The target is the iron-sulfur cluster assembly protein CyaY from Azotobacter vinelandii: MSLTEARFHELIDDLQQNVEDVFEDSDLDVDLENSAGVLSVRFENGSQLILSRQEPLRQLWLAARSGGFHFDYDEAGGRWICDASGDSLGELLARVTLEQIGEELEFPEL

The starting antibody Fv is: VH: QVTLVESGGGVVQPGRSLRLSCAFSGFSLSTTGVGVGWIRQAPGKGLEWVAHIYWEDDKYYNPALKSRFTISRDNSKNTLYLQMNSLRAEDTAVYFCARIYYGSDFLFDYWGQGTTVTVSS VL: DIQMTQSPSFLSASVGDRVSITCKASQDIKRYVAWYQQKPGKAPKLLIYYASYLQSGVPDRFSGSGSGTDFTLTISSLQPEDFATYYCQQYYSYPWTFGQGTKLEIK

Here is the predicted structure of the unmutated complex.
């Protein structure tokens, strides 16, 4: 069953807030910008993560140093799942953050 | 305005080397989510991916070419290079430089006009 | 390596016609397909990415569909400027590979 437009945006807003909270609660000096539904995380070393919503497909898209990742929401598990790898968004965010800045962060189940 | 301009093509004998350059403007390789790469097209044939490089210097090559071709860049000059060694007749092609952009799902959204490499004895 | 096979190799159609070009992947590539247009003597131009997303600046008469192994590019009402060669590309795994191309000629 596909998500309604309203439900999709609610879920994306929630995940973006959770991601912002993880970075804000960290000791890291990052620049967080959420504009037009796109969350940008800029690290002190100049590298960046970009989380955007793709409404027609009901997907979250993550752009990281290692590439682009596409996530579908798994209603049963309550998580965003990468369509290519099966990794959760939380797993992938932890991995790309470690790759880009060398920091181990814990993300909630996303 | 994004532009890419290739140069360095020409006629060379088999076994020789050639270095292609791509001067680009309207973007910087220091920008997250950006890359540049090379795609070639032999006369009357289709497209073949050669190599590309991302903004943090991560490089990816067509494995059939990796032993002979090296991609590199100079960010201060907004220039991408392709060093081609031990050239063969099958390397004869137009070589395009193209930008990779995250907003187009890391695909080639802007292309140069290409430079022609001819390998013949 | 993932092979991309296009059909037909050659297509002739009239202005105003609806045309479709298909591309078949040698394995499941999810939605990781792009479509490019190349006019004679010119560089390719990105039309479609992730199977169905229209690139900025591309007319909405172009559309893409499919997932898994079978993909289609459709032009809903052919215009004179649409005669070109069309290529699909997979970007599911390295090496990135293109289909052999489909040449579209307008009668």
């Amino acid at each position: 069953m596909s998500l309604t437009e309203a439900r999709f945006h609610e879920l994306i807003d929630d995940l973006q807030q959770n991601v912002e909270d993880v970075f804000e609660d960290s000791d890291l000096d990052v620049d967080l910008e959420n504009s037009a539904g796109v969350l940008s995380v800029r690290f002190e070393n100049g590298s960046q993560l970009i989380l955007s919503r793709q409404e027609p497909l009901r997907q979250l898209w993550l752009a990281a140093r290692s590439g682009g990742f596409h996530f579908d929401y798994d209603e049963a598990g309550g998580r965003w799942i990468c369509d290519a790898s099966g990794d959760s968004l939380g797993e992938l965010l932890a991995r790309v953050t470690l790759e880009q800045i060398g920091e181990e962060l814990e993300f909630p189940e996303l | 305005q994004v532009t890419l301009v290739e140069s360095g093509g020409g006629v060379v004998q088999p076994g020789r080397s050639l270095r292609l350059s791509c001067a680009f403007s309207g973007f910087s390789l220091s920008t997250t989510g950006v890359g540049v790469g090379w795609i070639r097209q032999a006369p009357g044939k289709g497209l073949e991916w050669v190599a590309h490089i991302y903004w943090e210097d991560d490089k990816y090559y067509n494995p059939a070419l990796k032993s002979r071709f090296t991609i590199s860049r100079d960010n201060s000059k907004n220039t991408l290079y392709l060093q081609m060694n031990s050239l063969r007749a099958e390397d004869t092609a137009v070589y395009f430089c193209a930008r990779i952009y995250y907003g187009s799902d890391f695909l080639f959204d802007y292309w140069g006009q290409g430079t022609t490499v001819t390998v013949s004895s | 390596d993932i092979q991309m096979t296009q059909s037909p190799s050659f297509l002739s159609a009239s202005v105003g016609d609806r045309v479709s070009i298909t591309c078949k992947a040698s394995q499941d590539i999810k939605r990781y397909v792009a479509w490019y247009q190349q006019k004679p003597g010119k560089a390719p131009k990105l039309l479609i990415y992730y199977a169905s997303y229209l690139q900025s600046g591309v007319p909405d008469r172009f559309s893409g569909s499919g997932s898994g192994t079978d993909f289609t590019l459709t032009i809903s009402s052919l215009q004179p400027e649409d005669f070109a060669t069309y290529y699909c590309q997979q970007y599911y795994s390295y090496p990135w590979t293109f289909g052999q191309g489909t040449k579209l000629e307008i009668k």

The site lies mostly on CyaY's strands, where nonpolar Ile50, Trp61 and Ala63 sit among polar Ser47, Gln48 and His70. Loops contribute Arg65 and Asp83.

All structures and binding changes here are computed, and none is confirmed by measurement. Binder residues are marked VH or VL and numbered sequentially along each chain. Each mutant is compared with the template, the best design so far.

## VH 102 and 106

Do VH Tyr102→Phe and Phe106→Thr strengthen, weaken or preserve binding?

Result: They probably weaken it, by this estimate. These CDR-H3 swaps remove a hydroxyl and an aromatic ring, respectively. Neither the starting Fv nor the mutant can be placed reliably on CyaY, so contacts offer no explanation. The start remains the template.

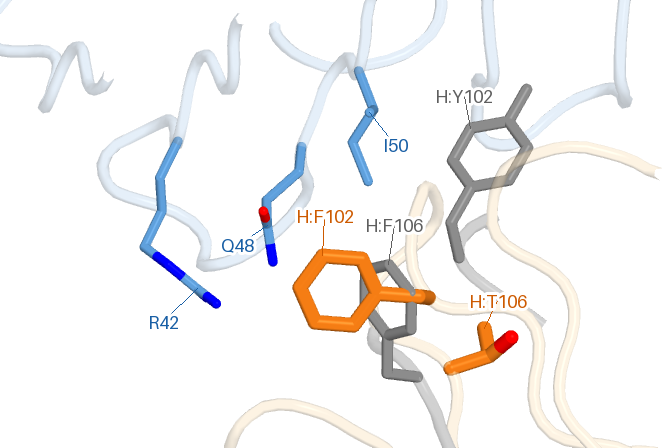
VH Tyr102→Phe and Phe106→Thr, with the old binder overlaid on the new pose, show old side chains in gray, new ones in orange, and CyaY Arg42, Gln48 and Ile50 in blue. Throughout, dashed lines are the polar contacts of just the one model drawn; only those that persist from model to model count as bonds in the text.

## VH 32 and 34, VL 93

Should I expect VH Thr32→Ser, VH Val34→Met and VL Ser93→Arg to change binding?

Result: No, predicted binding stays about the same. CDR-H1 loses a methyl group and gains a longer side chain, while CDR-L3 gains a positive charge. The pose remains uncertain, and the swaps are not kept.

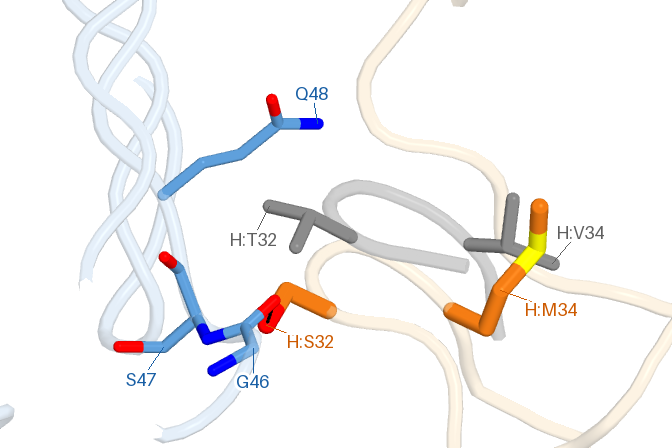
VH Thr32→Ser and Val34→Met appear with CyaY Gly46, Ser47 and Gln48.

## VH 106, VL 31 and 49

Is the mutant with VH Phe106→Thr, VL Arg31→Trp and VL Tyr49→Phe a worse binder than the template?

Result: Probably, according to the prediction. The swaps span CDR-H3, CDR-L1 and the framework, again without a dependable pose. Both mutants carrying VH Thr106 seem to suffer, hinting that the ring matters, though neither isolates it. The template stands.

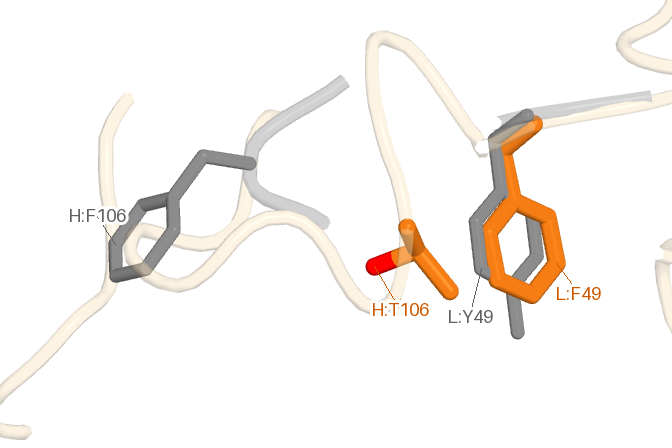
VH Phe106→Thr and VL Tyr49→Phe are shown with the old binder overlaid on the new pose.

## VH 32, 34 and 104

Would VH Thr32→Ser, Val34→Met and Ser104→Asn help or hurt the interaction?

Result: Help, as modelled. A credible pose emerges, with VH Ser32 resting against CyaY Gln48 and hydrogen bonding to it, a natural pairing of polar residues. VH Met34 and Asn104 make no lasting target contact.

The same CDR-H1 pair is neutral alongside VL Arg93, so VH Asn104 may contribute, but it is never tested alone. This mutant becomes the template.

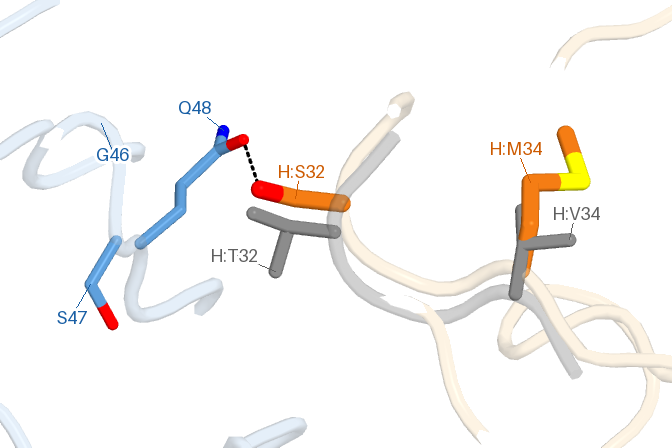
VH Thr32→Ser and Val34→Met are drawn with CyaY Gly46, Ser47 and Gln48.

## VH 104 and 106

Can I order VH Asn104→Ser with Phe106→Tyr without worrying about losing binding?

Result: No, predicted binding probably drops. Either ring at VH 106 lies against CyaY Ala63, Gly67 and Gly68, and tyrosine adds a hydrogen bond to the Ala64 backbone. However, VH Ser32 loses its bond to CyaY Gln48, and VH Glu56 stops packing against CyaY Ser47.

VH 104 has no steady contact in either form. The added hydroxyl or the reversion may shift the fit, and neither is kept.

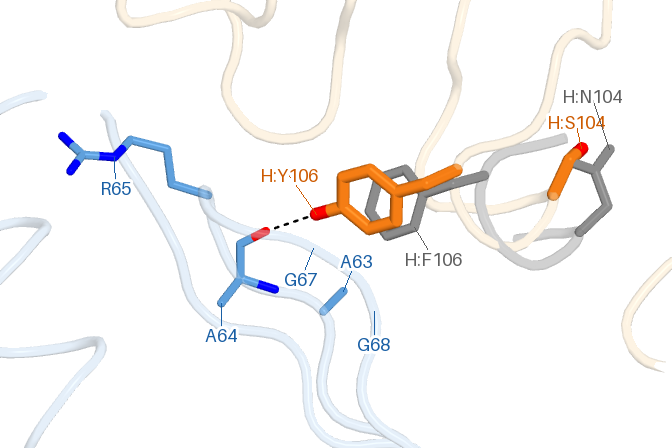
VH Phe106→Tyr and Asn104→Ser appear with CyaY Ala63, Ala64, Arg65, Gly67 and Gly68.

## VH 102 and 103

What is your best estimate for binding after VH Tyr102→Trp and Gly103→Ser?

Result: Roughly preserved, by this estimate. The larger ring at VH 102 retains CyaY Ile50 and Ala63 and also reaches Val38, while VH Ser103 finds no steady partner. This nonpolar patch seems to accept either aromatic residue. The template is unchanged.

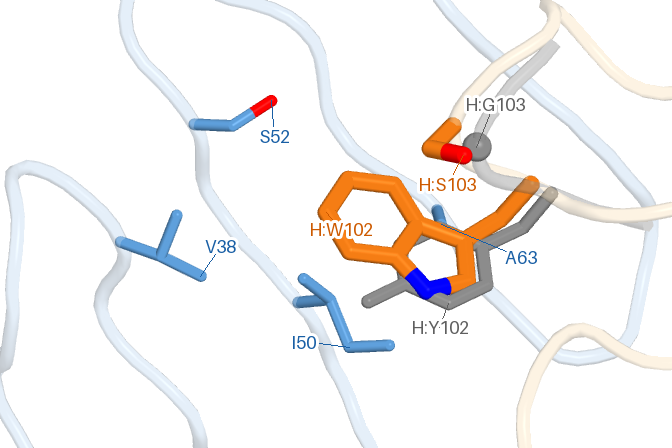
VH Tyr102→Trp and Gly103→Ser are shown with CyaY Val38, Ile50, Ser52 and Ala63.

## VH 33, 34, 101 and 102

Should I expect VH Gly33→Ala, Met34→Val, Tyr101→Thr and Tyr102→Trp to leave binding intact, or change it?

Result: Expect a change for the better. VH Trp102 covers CyaY Ile50 and Ala63, as the tyrosine does, and the other three positions have no persistent contact before or after. VH Ser32 even loses its packing against CyaY Gln48, and VH Glu56 its bond and packing with CyaY Ser47.

Contacts therefore do not explain the gain, which might come from loop shape. All four swaps carry forward, restoring the original VH Val34.

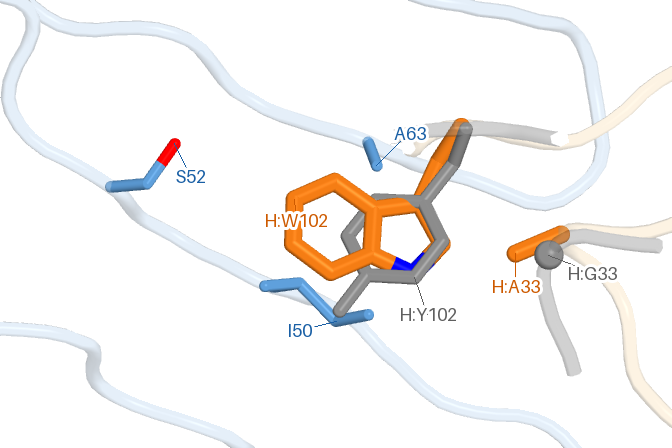
VH Tyr102→Trp and Gly33→Ala appear with CyaY Ile50, Ser52 and Ala63.

## VH 57 and 103, VL 94

Does the mutant with VH Asp57→Gly, VH Gly103→Gln and VL Tyr94→Thr bind worse than the template?

Result: No, it is computed to be about equivalent. These CDR-H2, CDR-H3 and CDR-L3 positions hold no stable contact in either design. Elsewhere, VH Ser32 regains CyaY Gln48 and VH Glu56 meets CyaY Ser47 and Arg65, while VL Tyr92 leaves CyaY Ala84. The shifts may offset one another, and the template stays.

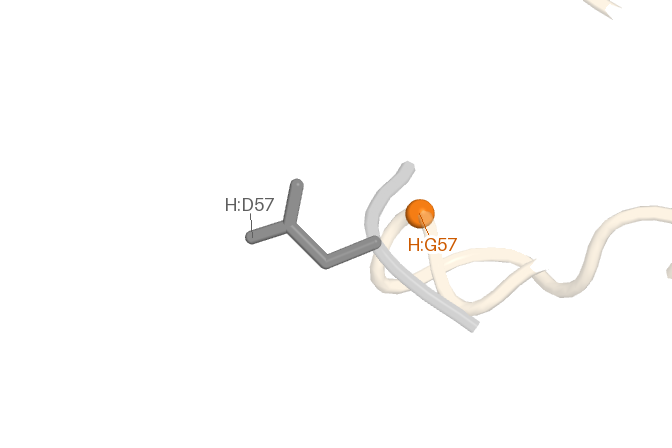
VH Asp57→Gly is shown with the old binder superposed on the new pose.

## VH 103, VL 94

Would VH Gly103→Met with VL Tyr94→Thr help or hurt?

Result: Help, the prediction says. Neither position engages CyaY steadily before or after, but two CDR-H2 rings gain contacts: VH Tyr54 with CyaY Arg65, and VH Trp55 with CyaY Ser47. The benefit thus looks indirect, perhaps a change in how the loops sit. Neither swap is isolated, and both enter the template.

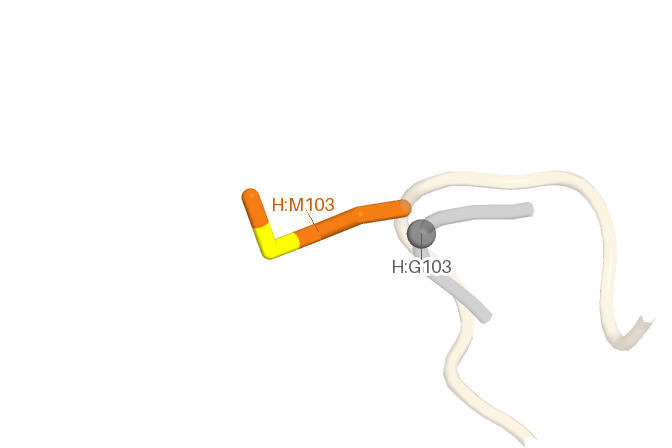
VH Gly103→Met is shown with no CyaY residue near enough to draw.

## VH 31 and 52

Can I order VH Thr31→Asp and His52→Leu without fear of losing binding?

Result: Yes, binding is expected to hold about steady. VH Thr31 only grazes CyaY Gln48, whereas aspartate, a good acceptor, hydrogen bonds to it. VH 52, in CDR-H2, has no regular target partner either way, and VH Trp55 picks up CyaY Asn45. The new bond may merely repay the cost of taking water from a charged group. The swaps are set aside.

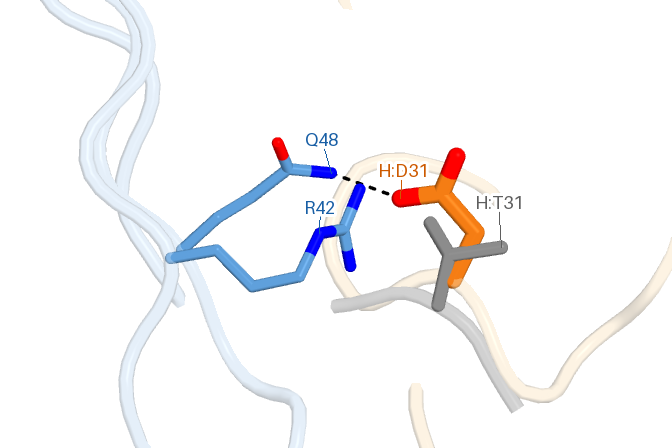
VH Thr31→Asp appears with CyaY Arg42 and Gln48.

## VH 33 and 101

Would you estimate that VH Ala33→Val and Thr101→Glu strengthen, weaken or preserve binding?

Result: They strengthen it, by this estimate. Alanine at VH 33 just brushes CyaY Gln48 and Ile50, while valine settles against Ile50 and Ala63. Its branched side chain plausibly fills space on the nonpolar patch that VH Trp102 also covers.

VH 101 still lacks a steady contact, and VH Tyr54 loses CyaY Arg65. The valine offers the visible explanation, but the glutamate may contribute too. Both are kept.

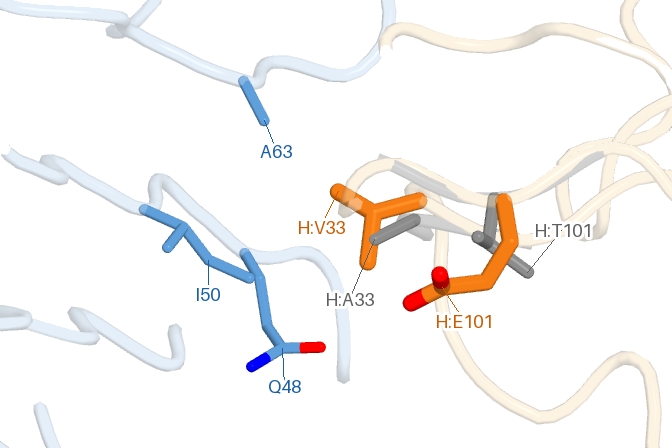
VH Ala33→Val and Thr101→Glu are drawn with CyaY Gln48, Ile50 and Ala63.

## VH 101 and 103

Should I expect VH Glu101→Thr and Met103→Ser to leave binding intact, or change it?

Result: Expect a change for the worse. Neither CDR-H3 position touches CyaY consistently in either design, so contacts do not account for the loss. One or both template residues may support the loop that presents VH Trp102 and Phe106. The template retains both.

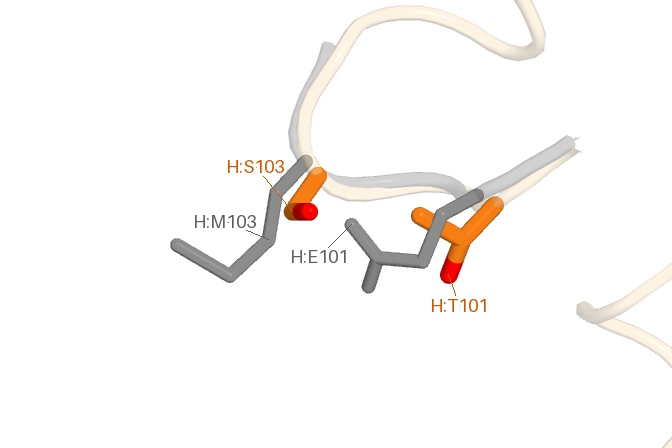
VH Glu101→Thr and Met103→Ser are shown with no CyaY residue in drawing range.

## VH 55, 101 and 103

Is the mutant with VH Trp55→Phe, Glu101→Thr and Met103→Gln worse at binding than the template?

Result: Yes, slightly, as modelled. In CDR-H2, VH Trp55 lies against CyaY Gly46 and Ser47, whereas the smaller phenylalanine only skims them and Asn45. Reduced coverage could explain the dip, but so could the two CDR-H3 swaps, which again have no lasting contact. None is adopted.

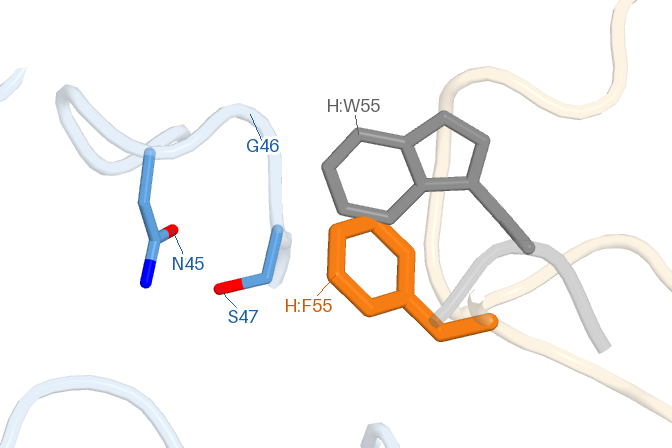
VH Trp55→Phe appears with CyaY Asn45, Gly46 and Ser47.

## VH 30

Would VH Ser30→Tyr help or hurt the interaction?

Result: Hurt slightly, by this prediction. The CDR-H1 serine makes only glancing contact with CyaY Gly46, and tyrosine adds an equally faint touch on Arg42. Elsewhere, packing is lost between VH Asp58 and CyaY Arg65, and between VL Tyr32 and CyaY Asp83. Bulk at this edge may tilt the Fv, and the serine stays.

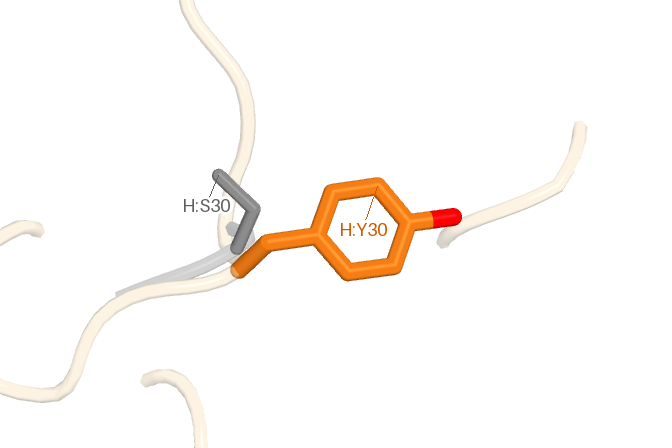
VH Ser30→Tyr is shown in close-up.

## The best design

The best design is the template formed by VH Ala33→Val and Thr101→Glu: VH: QVTLVESGGGVVQPGRSLRLSCAFSGFSLSTSVVGVGWIRQAPGKGLEWVAHIYWEDDKYYNPALKSRFTISRDNSKNTLYLQMNSLRAEDTAVYFCARIEWMNDFLFDYWGQGTTVTVSS VL: DIQMTQSPSFLSASVGDRVSITCKASQDIKRYVAWYQQKPGKAPKLLIYYASYLQSGVPDRFSGSGSGTDFTLTISSLQPEDFATYYCQQYYSTPWTFGQGTKLEIK

Relative to the start, it carries VH Thr32→Ser, Gly33→Val, Tyr101→Glu, Tyr102→Trp, Gly103→Met and Ser104→Asn, plus VL Tyr94→Thr. It is predicted to bind far better, with a confidently modelled interface.

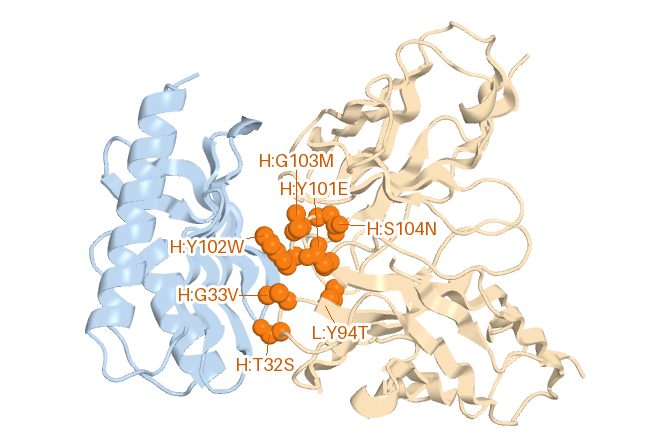
The final complex shows CyaY in pale blue and the Fv in pale orange, with side chains that differ from the start as orange spheres.

## What does CyaY want from a binder?

The predictions favor nonpolar cover for the strands: branched VH Val33 and aromatic VH Trp102 on CyaY Ile50 and Ala63, and VH Phe106 over CyaY Ala63, Gly67 and Gly68. Nearby, small polar VH Thr31 and Ser32 hydrogen bond to CyaY Gln48, broad VH Trp55 covers CyaY Gly46 and Ser47, and acidic VH Asp58 forms a salt bridge with CyaY Arg65.

The rest of the modelled interface is largely untested by swaps. VL Tyr32 and Tyr50 hydrogen bond to CyaY Asp83, VH Asp105 and VL Tyr32 bond to CyaY His70, and VL Tyr49, Tyr50 and Tyr53 gather on CyaY Trp61.

The predictions also favor keeping VH Glu101, Met103 and Asn104, despite their lack of steady contacts. They lean against tyrosine at VH 30 and, from combined swaps only, against threonine or tyrosine at VH 106 and phenylalanine at VH 55. An added hydrogen bond does not by itself promise a predicted gain, so judge each swap across the whole interface.